Client: The target is a rhodanese-like domain-containing protein from Flavobacteriaceae: MNRRAILFLMSLVPFLMVSCNSQDEGGITNIDKATVKAKVIGKEVQWLDVRTPQEYNDGHIDDAMNFDINGASFMEQINTLDKNKPVYLYCQMGGRSTRAAEILKQEGFKEIYNYKGGYTDWSSED

The starting nanobody, numbered sequentially along its chain, is: EVQLLESGGGLVQPGGSLRLSCAASGFKFSTDIHSWVRQAPGKGPEWVSGINPGMDLHYYAASVKGRFTISRDNSKNTLYLQMNSLRAEDTAVYYCARSARWASIDRGAPRGQGTLVTVSS

Co-folded model of the target and the binder:
């Protein structure tokens, strides 16, 4: 009888799934002023002001397109966007842009960034 | 260098028609320039019409639906806006634009000079 002790070190290599779980449900991420300065200003991204035309004319951020969430054309306007690319949006103080983000999510947009501070935060001095 | 040239504007009476053109050079038109935006004197820019970049579907502002027709010719790198039944409130400078940006400094030529449409009797 062979006295071979077979020591099998069963190395349990746990397969660590490094999940970069940036996939929130629907892909809505709230962002701050610093992130807008870094990621939006002067960049080739989809940038939306969802306020009224009057608010937009009185002052807006960079070259944002004005897609009034309460306007008759809003659904037509968002259908011209690329739903597989990031979209950044803001309003005056975050209420309208939060509603707009939910609409975009329902319409199949994958990656949505909501600047909740809005134009009030943007135009404020530190 | 990217360049945009809007043309075809002019003075027209109410009820008249004009056809605007936007010629692009220095980039692939089919992926970048999809929209018409207008700016009336003393007002901010107003989105008029656009083409979905992936599906070639055409969309219009409620104020122009049924009167304006957007089209493009990718072989000529040109976007068109056929404007019929023109009204005084259509008076504006018309620009072609990216779907989601009015202009971008990042690429050096995001907007042309525009073409003026004046609707007046």
């Amino acid at each position: 009888m062979n006295r071979r002790a077979i020591l099998f070190l069963m190395s349990l290599v746990p397969f660590l799934m490094v999940s970069c779980n940036s996939q929130d449900e629907g892909g809505i991420t709230n962002i701050d002023k610093a992130t807008v300065k870094a990621k939006v200003i002067g960049k080739e991204v989809q940038w939306l002001d969802v306020r009224t035309p009057q608010e937009y004319n009185d002052g807006h951020i960079d070259d944002a397109m004005n897609f009034d969430i309460n306007g008759a054309s809003f659904m037509e306007q968002i259908n011209t966007l690329d739903k597989n690319k990031p979209v950044y949006l803001y309003c005056q103080m975050g209420g309208r842009s939060t509603r707009a983000a939910e609409i975009l999510k329902q319409e199949g947009f994958k990656e949505i960034y909501n600047y909740k501070g809005g134009y009030t935060d943007w135009s404020s001095e530190d | 260098e990217v360049q945009l040239l809007e043309s075809g504007g002019g003075l027209v009476q109410p009820g008249g028609s004009l056809r605007l053109s936007c010629a692009a050079s220095g980039f692939k038109f089919s992926t970048d320039i999809h929209s018409w935006v207008r700016q009336a004197p003393g007002k901010g820019p107003e989105w008029v019409s656009g083409i979905n970049p992936g599906m070639d579907l055409h969309y219009y502002a409620a104020s122009v639906k049924g009167r304006f027709t957007i089209s493009r010719d990718n072989s000529k790198n040109t976007l068109y806006l056929q404007m019929n039944s023109l009204r005084a409130e259509d008076t504006a400078v018309y620009y072609c634009a990216r779907s989601a940006r009015w202009a971008s400094i990042d690429r050096g030529a995001p907007r042309g000079q525009g073409t003026l449409v004046t609707v007046s009797s």

Consultant: All structures and binding outcomes here are computed predictions, not measurements.

Client: Will G54R let the binder engage the target more strongly?

Consultant: Yes, the prediction is stronger binding. Gly54, in the binder's CDR2 loop, has no steady contact with the target. Arginine reaches the target's Asp82 and Asn84 and forms a salt bridge with Asp82, a charge pairing that probably explains the gain. This variant becomes the working design.

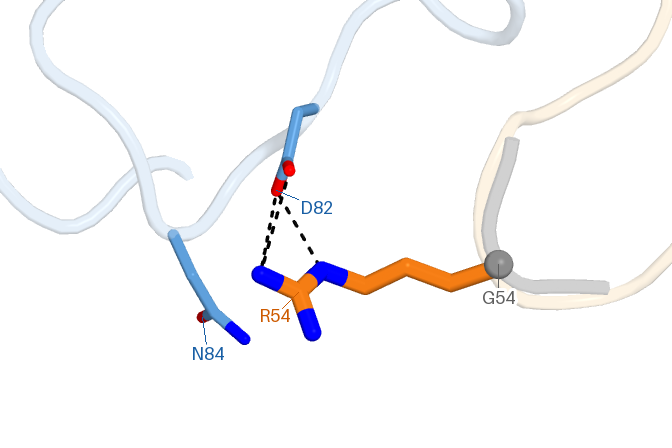
G54R beside target Asp82 and Asn84, with the old side chain gray, the new one orange and target residues blue. In every panel, a dashed line is a polar contact in that particular model; the text goes by what most predictions agree on, which may be fewer bonds.

Client: Should A100G be considered a downgrade from the working design?

Consultant: No, it is a predicted upgrade. Ala100 in CDR3 only grazes target Gln46, Trp47 and Met65, whereas glycine makes a backbone-to-backbone hydrogen bond with that tryptophan. Removing the methyl group may let the loop settle against the target's strand. The change is kept.

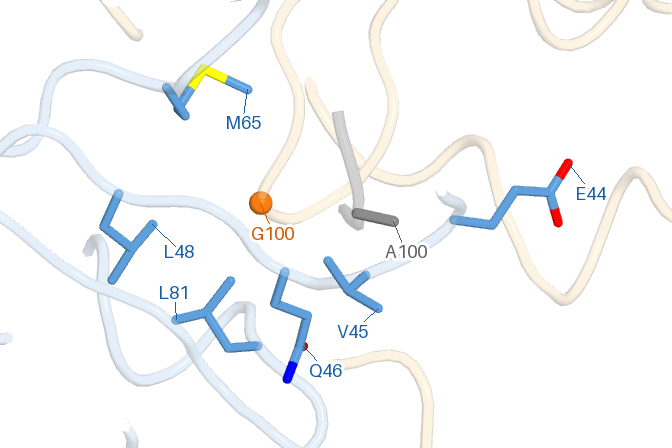
A100G near target Val45, Gln46, Leu48 and Met65.

Client: Does the R101F variant bind more tightly than the working design?

Consultant: No, far less tightly in the model. Arg101 in CDR3 hydrogen-bonds to the backbones of target Val40, Lys43 and Val45, rests against Trp47, and forms salt bridges with Asp62 and Asp63. Phenylalanine, lacking charge and side-chain donors, merely lies against target Glu44. Elsewhere, binder Gly44 gains a hydrogen bond, but CDR2 loses contacts. Arginine stays.

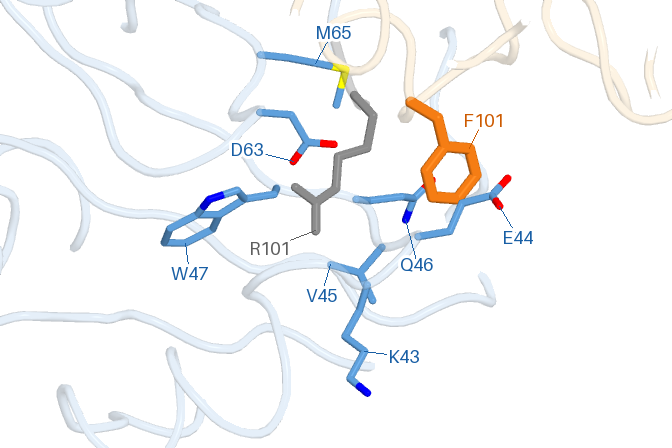
R101F among target Lys43, Glu44, Val45, Trp47 and Asp63.

Client: Any binding penalty from W102G?

Consultant: Yes, a large predicted penalty. Trp102 in CDR3 shares a backbone hydrogen bond with target Asp63, and the glycine variant cannot be placed reliably. Glycine could make the same bond, so that contact doesn't explain the loss. Perhaps the added flexibility unsettles the loop.

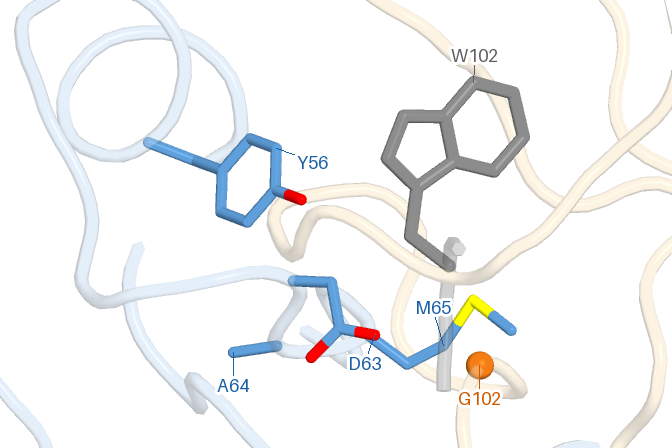
W102G overlaid on the earlier pose, near target Tyr56, Asp63 and Met65.

Client: Where does R101L stand relative to the working design?

Consultant: Far behind in computed binding, with no dependable pose. Leucine is hydrophobic and cannot reproduce arginine's salt bridges to target Asp62 and Asp63 or its hydrogen bonds, which is the likely cause.

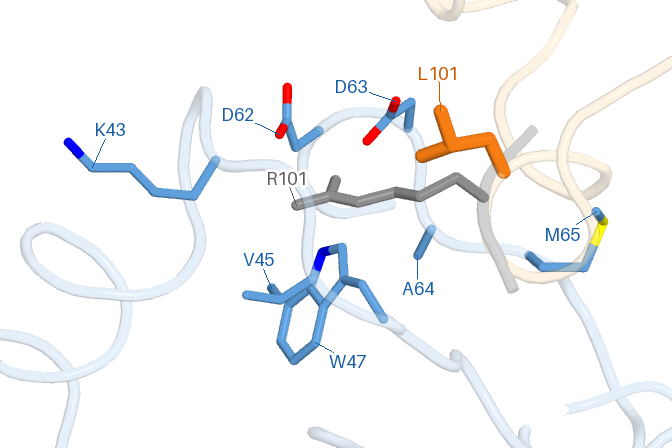
R101L overlaid on the earlier pose, near target Trp47, Asp62 and Asp63.

Client: Could G50Q weaken the interaction?

Consultant: Yes, it is expected to weaken it greatly. Gly50 in CDR2 just brushes target Thr80, and with glutamine the binder's placement becomes uncertain. There may be no room for a long side chain against this helix.

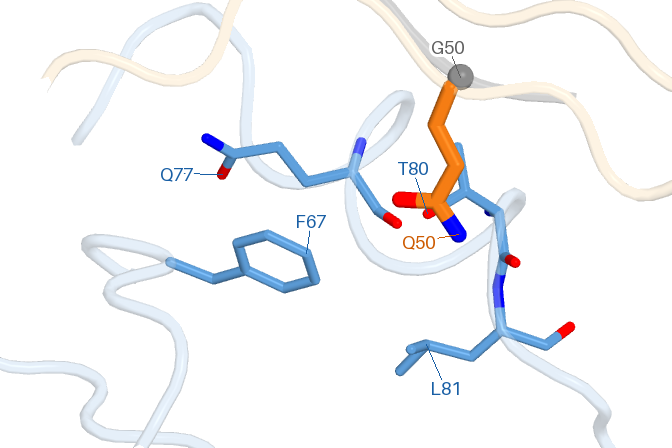
G50Q overlaid on the earlier pose, near target Phe67, Gln77, Thr80 and Leu81.

Client: Will R107N give the binder a stronger hold?

Consultant: No, a much weaker one is predicted. Arg107 in CDR3 sits against target Gly42 and pairs with Asp62 and Asp63. The asparagine variant has no convincing pose, possibly because a short, neutral side chain cannot complement this acidic patch.

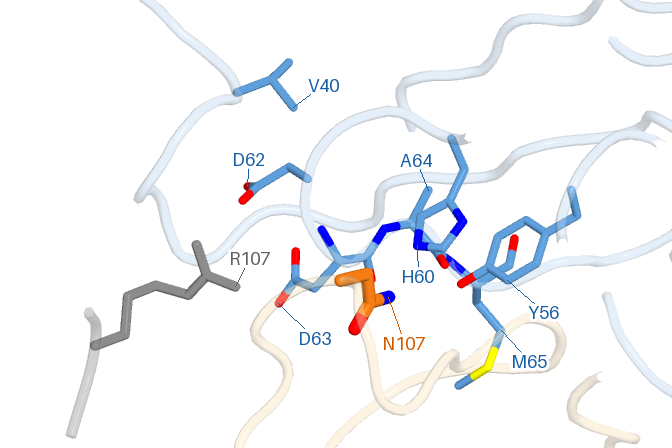
R107N overlaid on the earlier pose, near target His60, Asp62 and Asp63.

Client: Is R101Y a downgrade from the working design?

Consultant: Yes, a large predicted downgrade, without a trustworthy pose. Tyrosine's hydroxyl can donate a hydrogen bond, but that seems a poor substitute for a charged group that engages both the target's backbone and its aspartates.

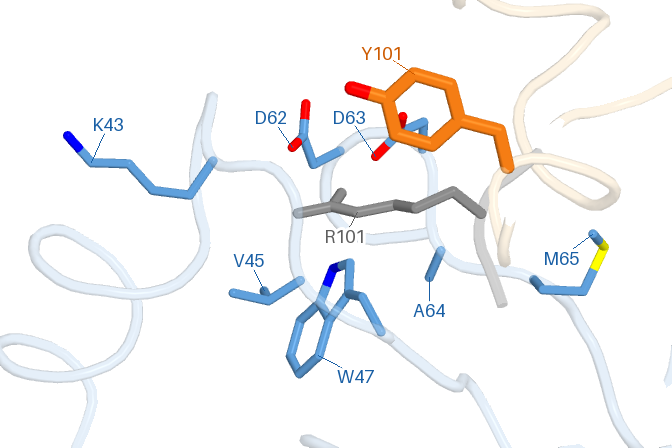
R101Y overlaid on the earlier pose, near target Val45, Trp47, Asp62 and Asp63.

Client: Does R107Y bind more tightly than the working design?

Consultant: No, modelled binding is far looser, and the arrangement of the complex is unresolved. Tyrosine has bulk but no charge to offer target Asp62 and Asp63. Together with the asparagine variant, this suggests that charge matters more than size here.

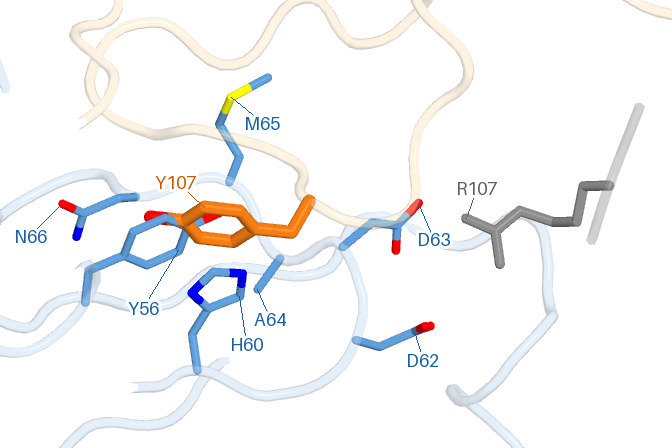
R107Y overlaid on the earlier pose, near target Tyr56, Asp62 and Asp63.

Client: Does Y59R carry a binding penalty?

Consultant: Yes, a heavy one in the prediction. Tyr59 in CDR2 lies against target Glu76, Asn79 and Thr80, and the arginine variant finds no reliable placement. This helical surface appears to suit an aromatic ring better than a flexible, charged chain, despite the nearby glutamate.

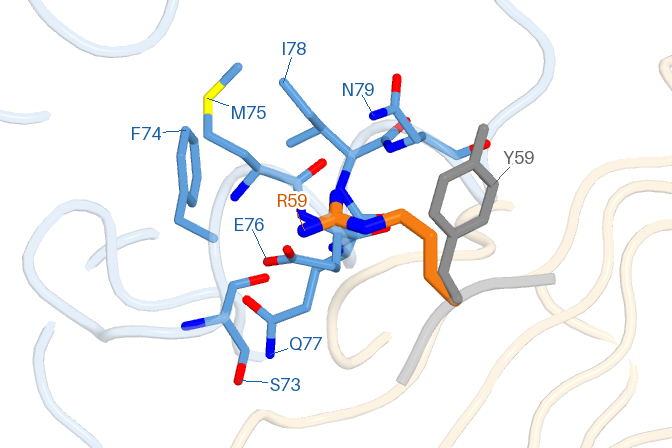
Y59R overlaid on the earlier pose, near target Glu76, Gln77 and Asn79.

Client: Where does I51A stand against the working design?

Consultant: Far behind in predicted binding. Ile51 in CDR2 only skims target Thr80, and alanine makes no steady contact. Binder Asn52 loses its hydrogen bond to target Asn79 and binder Trp47 leaves target Ser73, while binder Ile33 gains contacts. These mixed shifts hardly explain so large a drop; isoleucine may support the shape of CDR2.

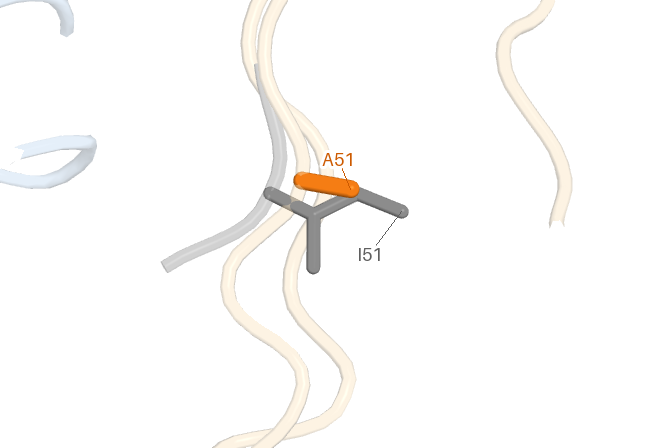
I51A, with no target residue close enough to be drawn.

Client: Could R107K weaken the interaction?

Consultant: Unlikely; predicted binding stays similar. Lysine keeps none of arginine's steady contacts with target Gly42, Asp62 and Asp63, so those salt bridges seem dispensable. Since both neutral replacements fare badly, a positive charge in the vicinity may be enough. The working design retains Arg107.

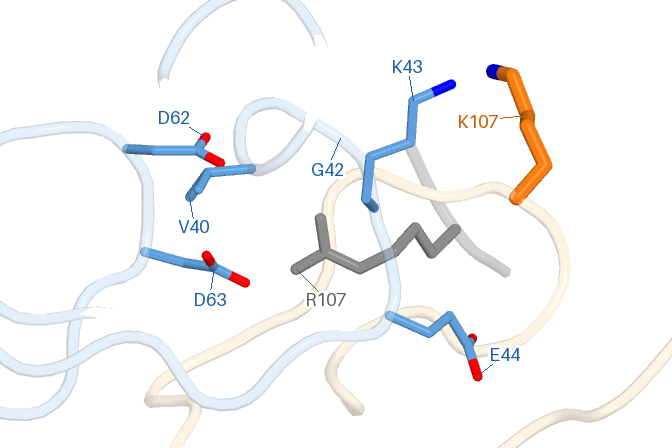
R107K near target Gly42, Asp62 and Asp63.

Client: Will N52M, R101H and W102R together let the binder engage more strongly?

Consultant: No, far less strongly by prediction, and no pose is credible. Methionine cannot make Asn52's side-chain hydrogen bonds to the backbones of target Asn79 and Leu81. Histidine lacks Arg101's reach and dependable charge, and replacing Trp102 may disturb the backbone pairing with target Asp63. The loss cannot be assigned to any one change, and none is kept.

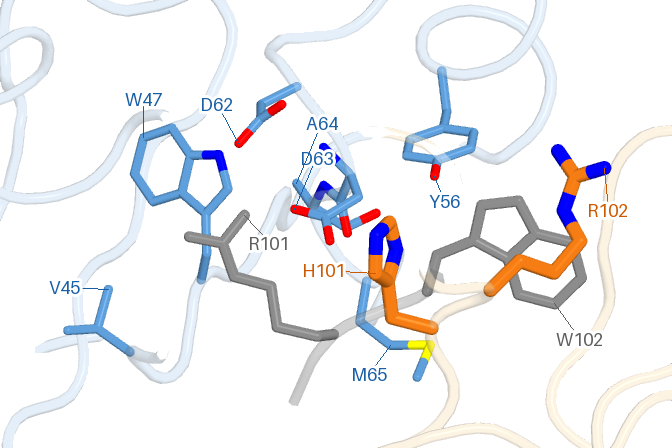
R101H and W102R overlaid on the earlier pose, near target Trp47, Tyr56, Asp62 and Asp63.

Client: Should A103R count as a downgrade?

Consultant: No, it is essentially a lateral move in the model. Either residue at this CDR3 position only grazes target Asp63, and no salt bridge forms there. Contacts elsewhere are traded: binder Pro53 meets target Thr80, for example, while binder Asn52 loses its bond to target Leu81. Ala103 stays.

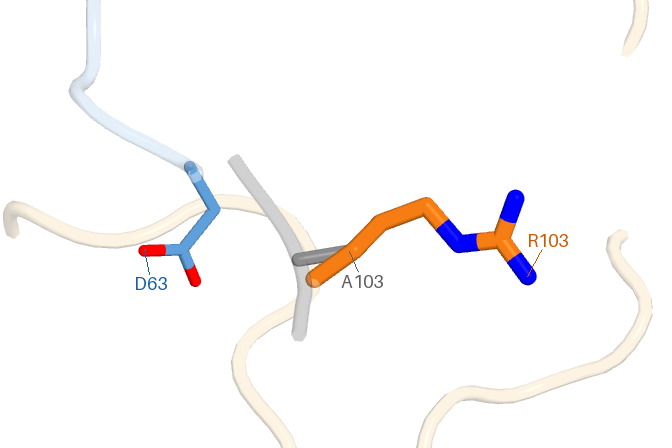
A103R beside target Asp63.

Client: Does the variant with A97I, S104M and D106H bind more tightly than the working design?

Consultant: Yes, it is predicted to bind more tightly. All three changes are in CDR3, where Ala97 and Asp106 have no steady target contact and Ser104 rests on target Asp63. Now Ile97 brushes target Met65, and Met104 lies against target Glu44 while its backbone hydrogen-bonds to Asp63. His106 sits on target Gly42 and hydrogen-bonds to its backbone, and binder Arg101 adds contact with target Val45. Shedding a negative charge near an acidic surface may also help, but no change can be credited alone. All three join the working design.

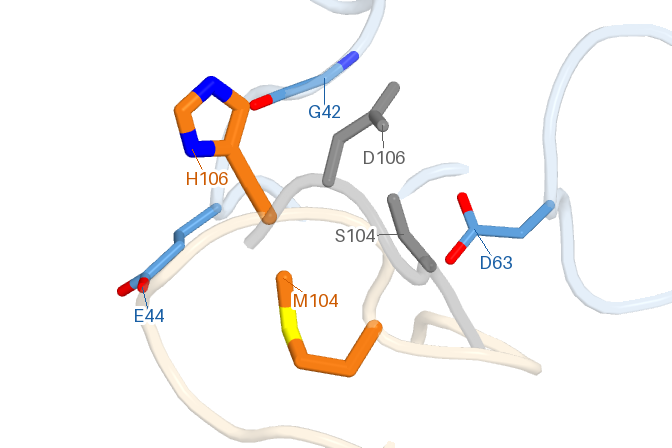
S104M and D106H beside target Gly42, Glu44 and Asp63.

Client: Any binding penalty from P53I, R98N and H106T together?

Consultant: Yes, a large computed penalty. Ile53 loses proline's contacts with target Leu81 and Asp82, and Asn98 loses arginine's salt bridge to target Glu44. Thr106 gives up histidine's hold on target Gly42 and only skims Asp63. The binder shifts, gaining some contacts but losing Asn52's hydrogen bond to target Asn79 and Arg54's salt bridge to target Asp82. The individual effects cannot be separated, and the working design is unchanged.

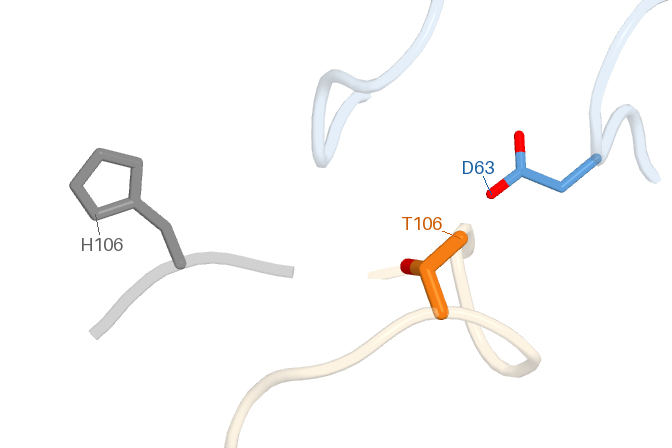
H106T near target Asp63, with the old binder overlaid on the new pose.

Client: Which design ranks best overall?

Consultant: The one carrying G54R, A97I, A100G, S104M and D106H. Its predicted binding is far better than the start's, and its interface is modelled with confidence. Its sequence is: EVQLLESGGGLVQPGGSLRLSCAASGFKFSTDIHSWVRQAPGKGPEWVSGINPRMDLHYYAASVKGRFTISRDNSKNTLYLQMNSLRAEDTAVYYCIRSGRWAMIHRGAPRGQGTLVTVSS

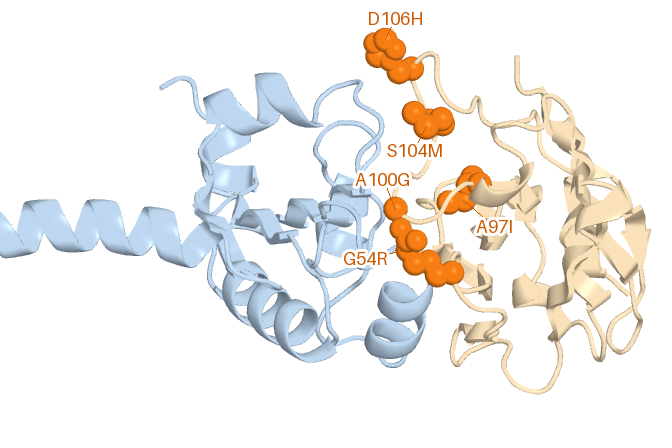
The whole final complex, with the target pale blue, the binder pale orange and side chains that differ from the start as orange spheres.

Client: What does this target want from a binder?

Consultant: The predictions favor well-placed positive charges facing its acidic loops. The clearest case is binder Arg101, which engages target Asp62, Asp63 and the nearby backbone. Binder Arg54 pairs with target Asp82, and binder Arg98 with target Glu44. Position 107 favors arginine or lysine even without a steady contact, whereas extra charge at 103 adds nothing evident.

They also favor a CDR3 whose backbone can bond to the target, with glycine at 100 and tryptophan retained at 102. Ile97, Met104 and His106 are supported as a set. Against the target's helix around Glu76 to Thr80, the binder presents aromatic Tyr59 and framework Trp47, with Asn52 supplying a hydrogen bond.

The predictions argue against hydrophobic or aromatic replacements at binder position 101, neutral ones at 107, arginine at 59, a long side chain at 50, and trimming Ile51 or Trp102.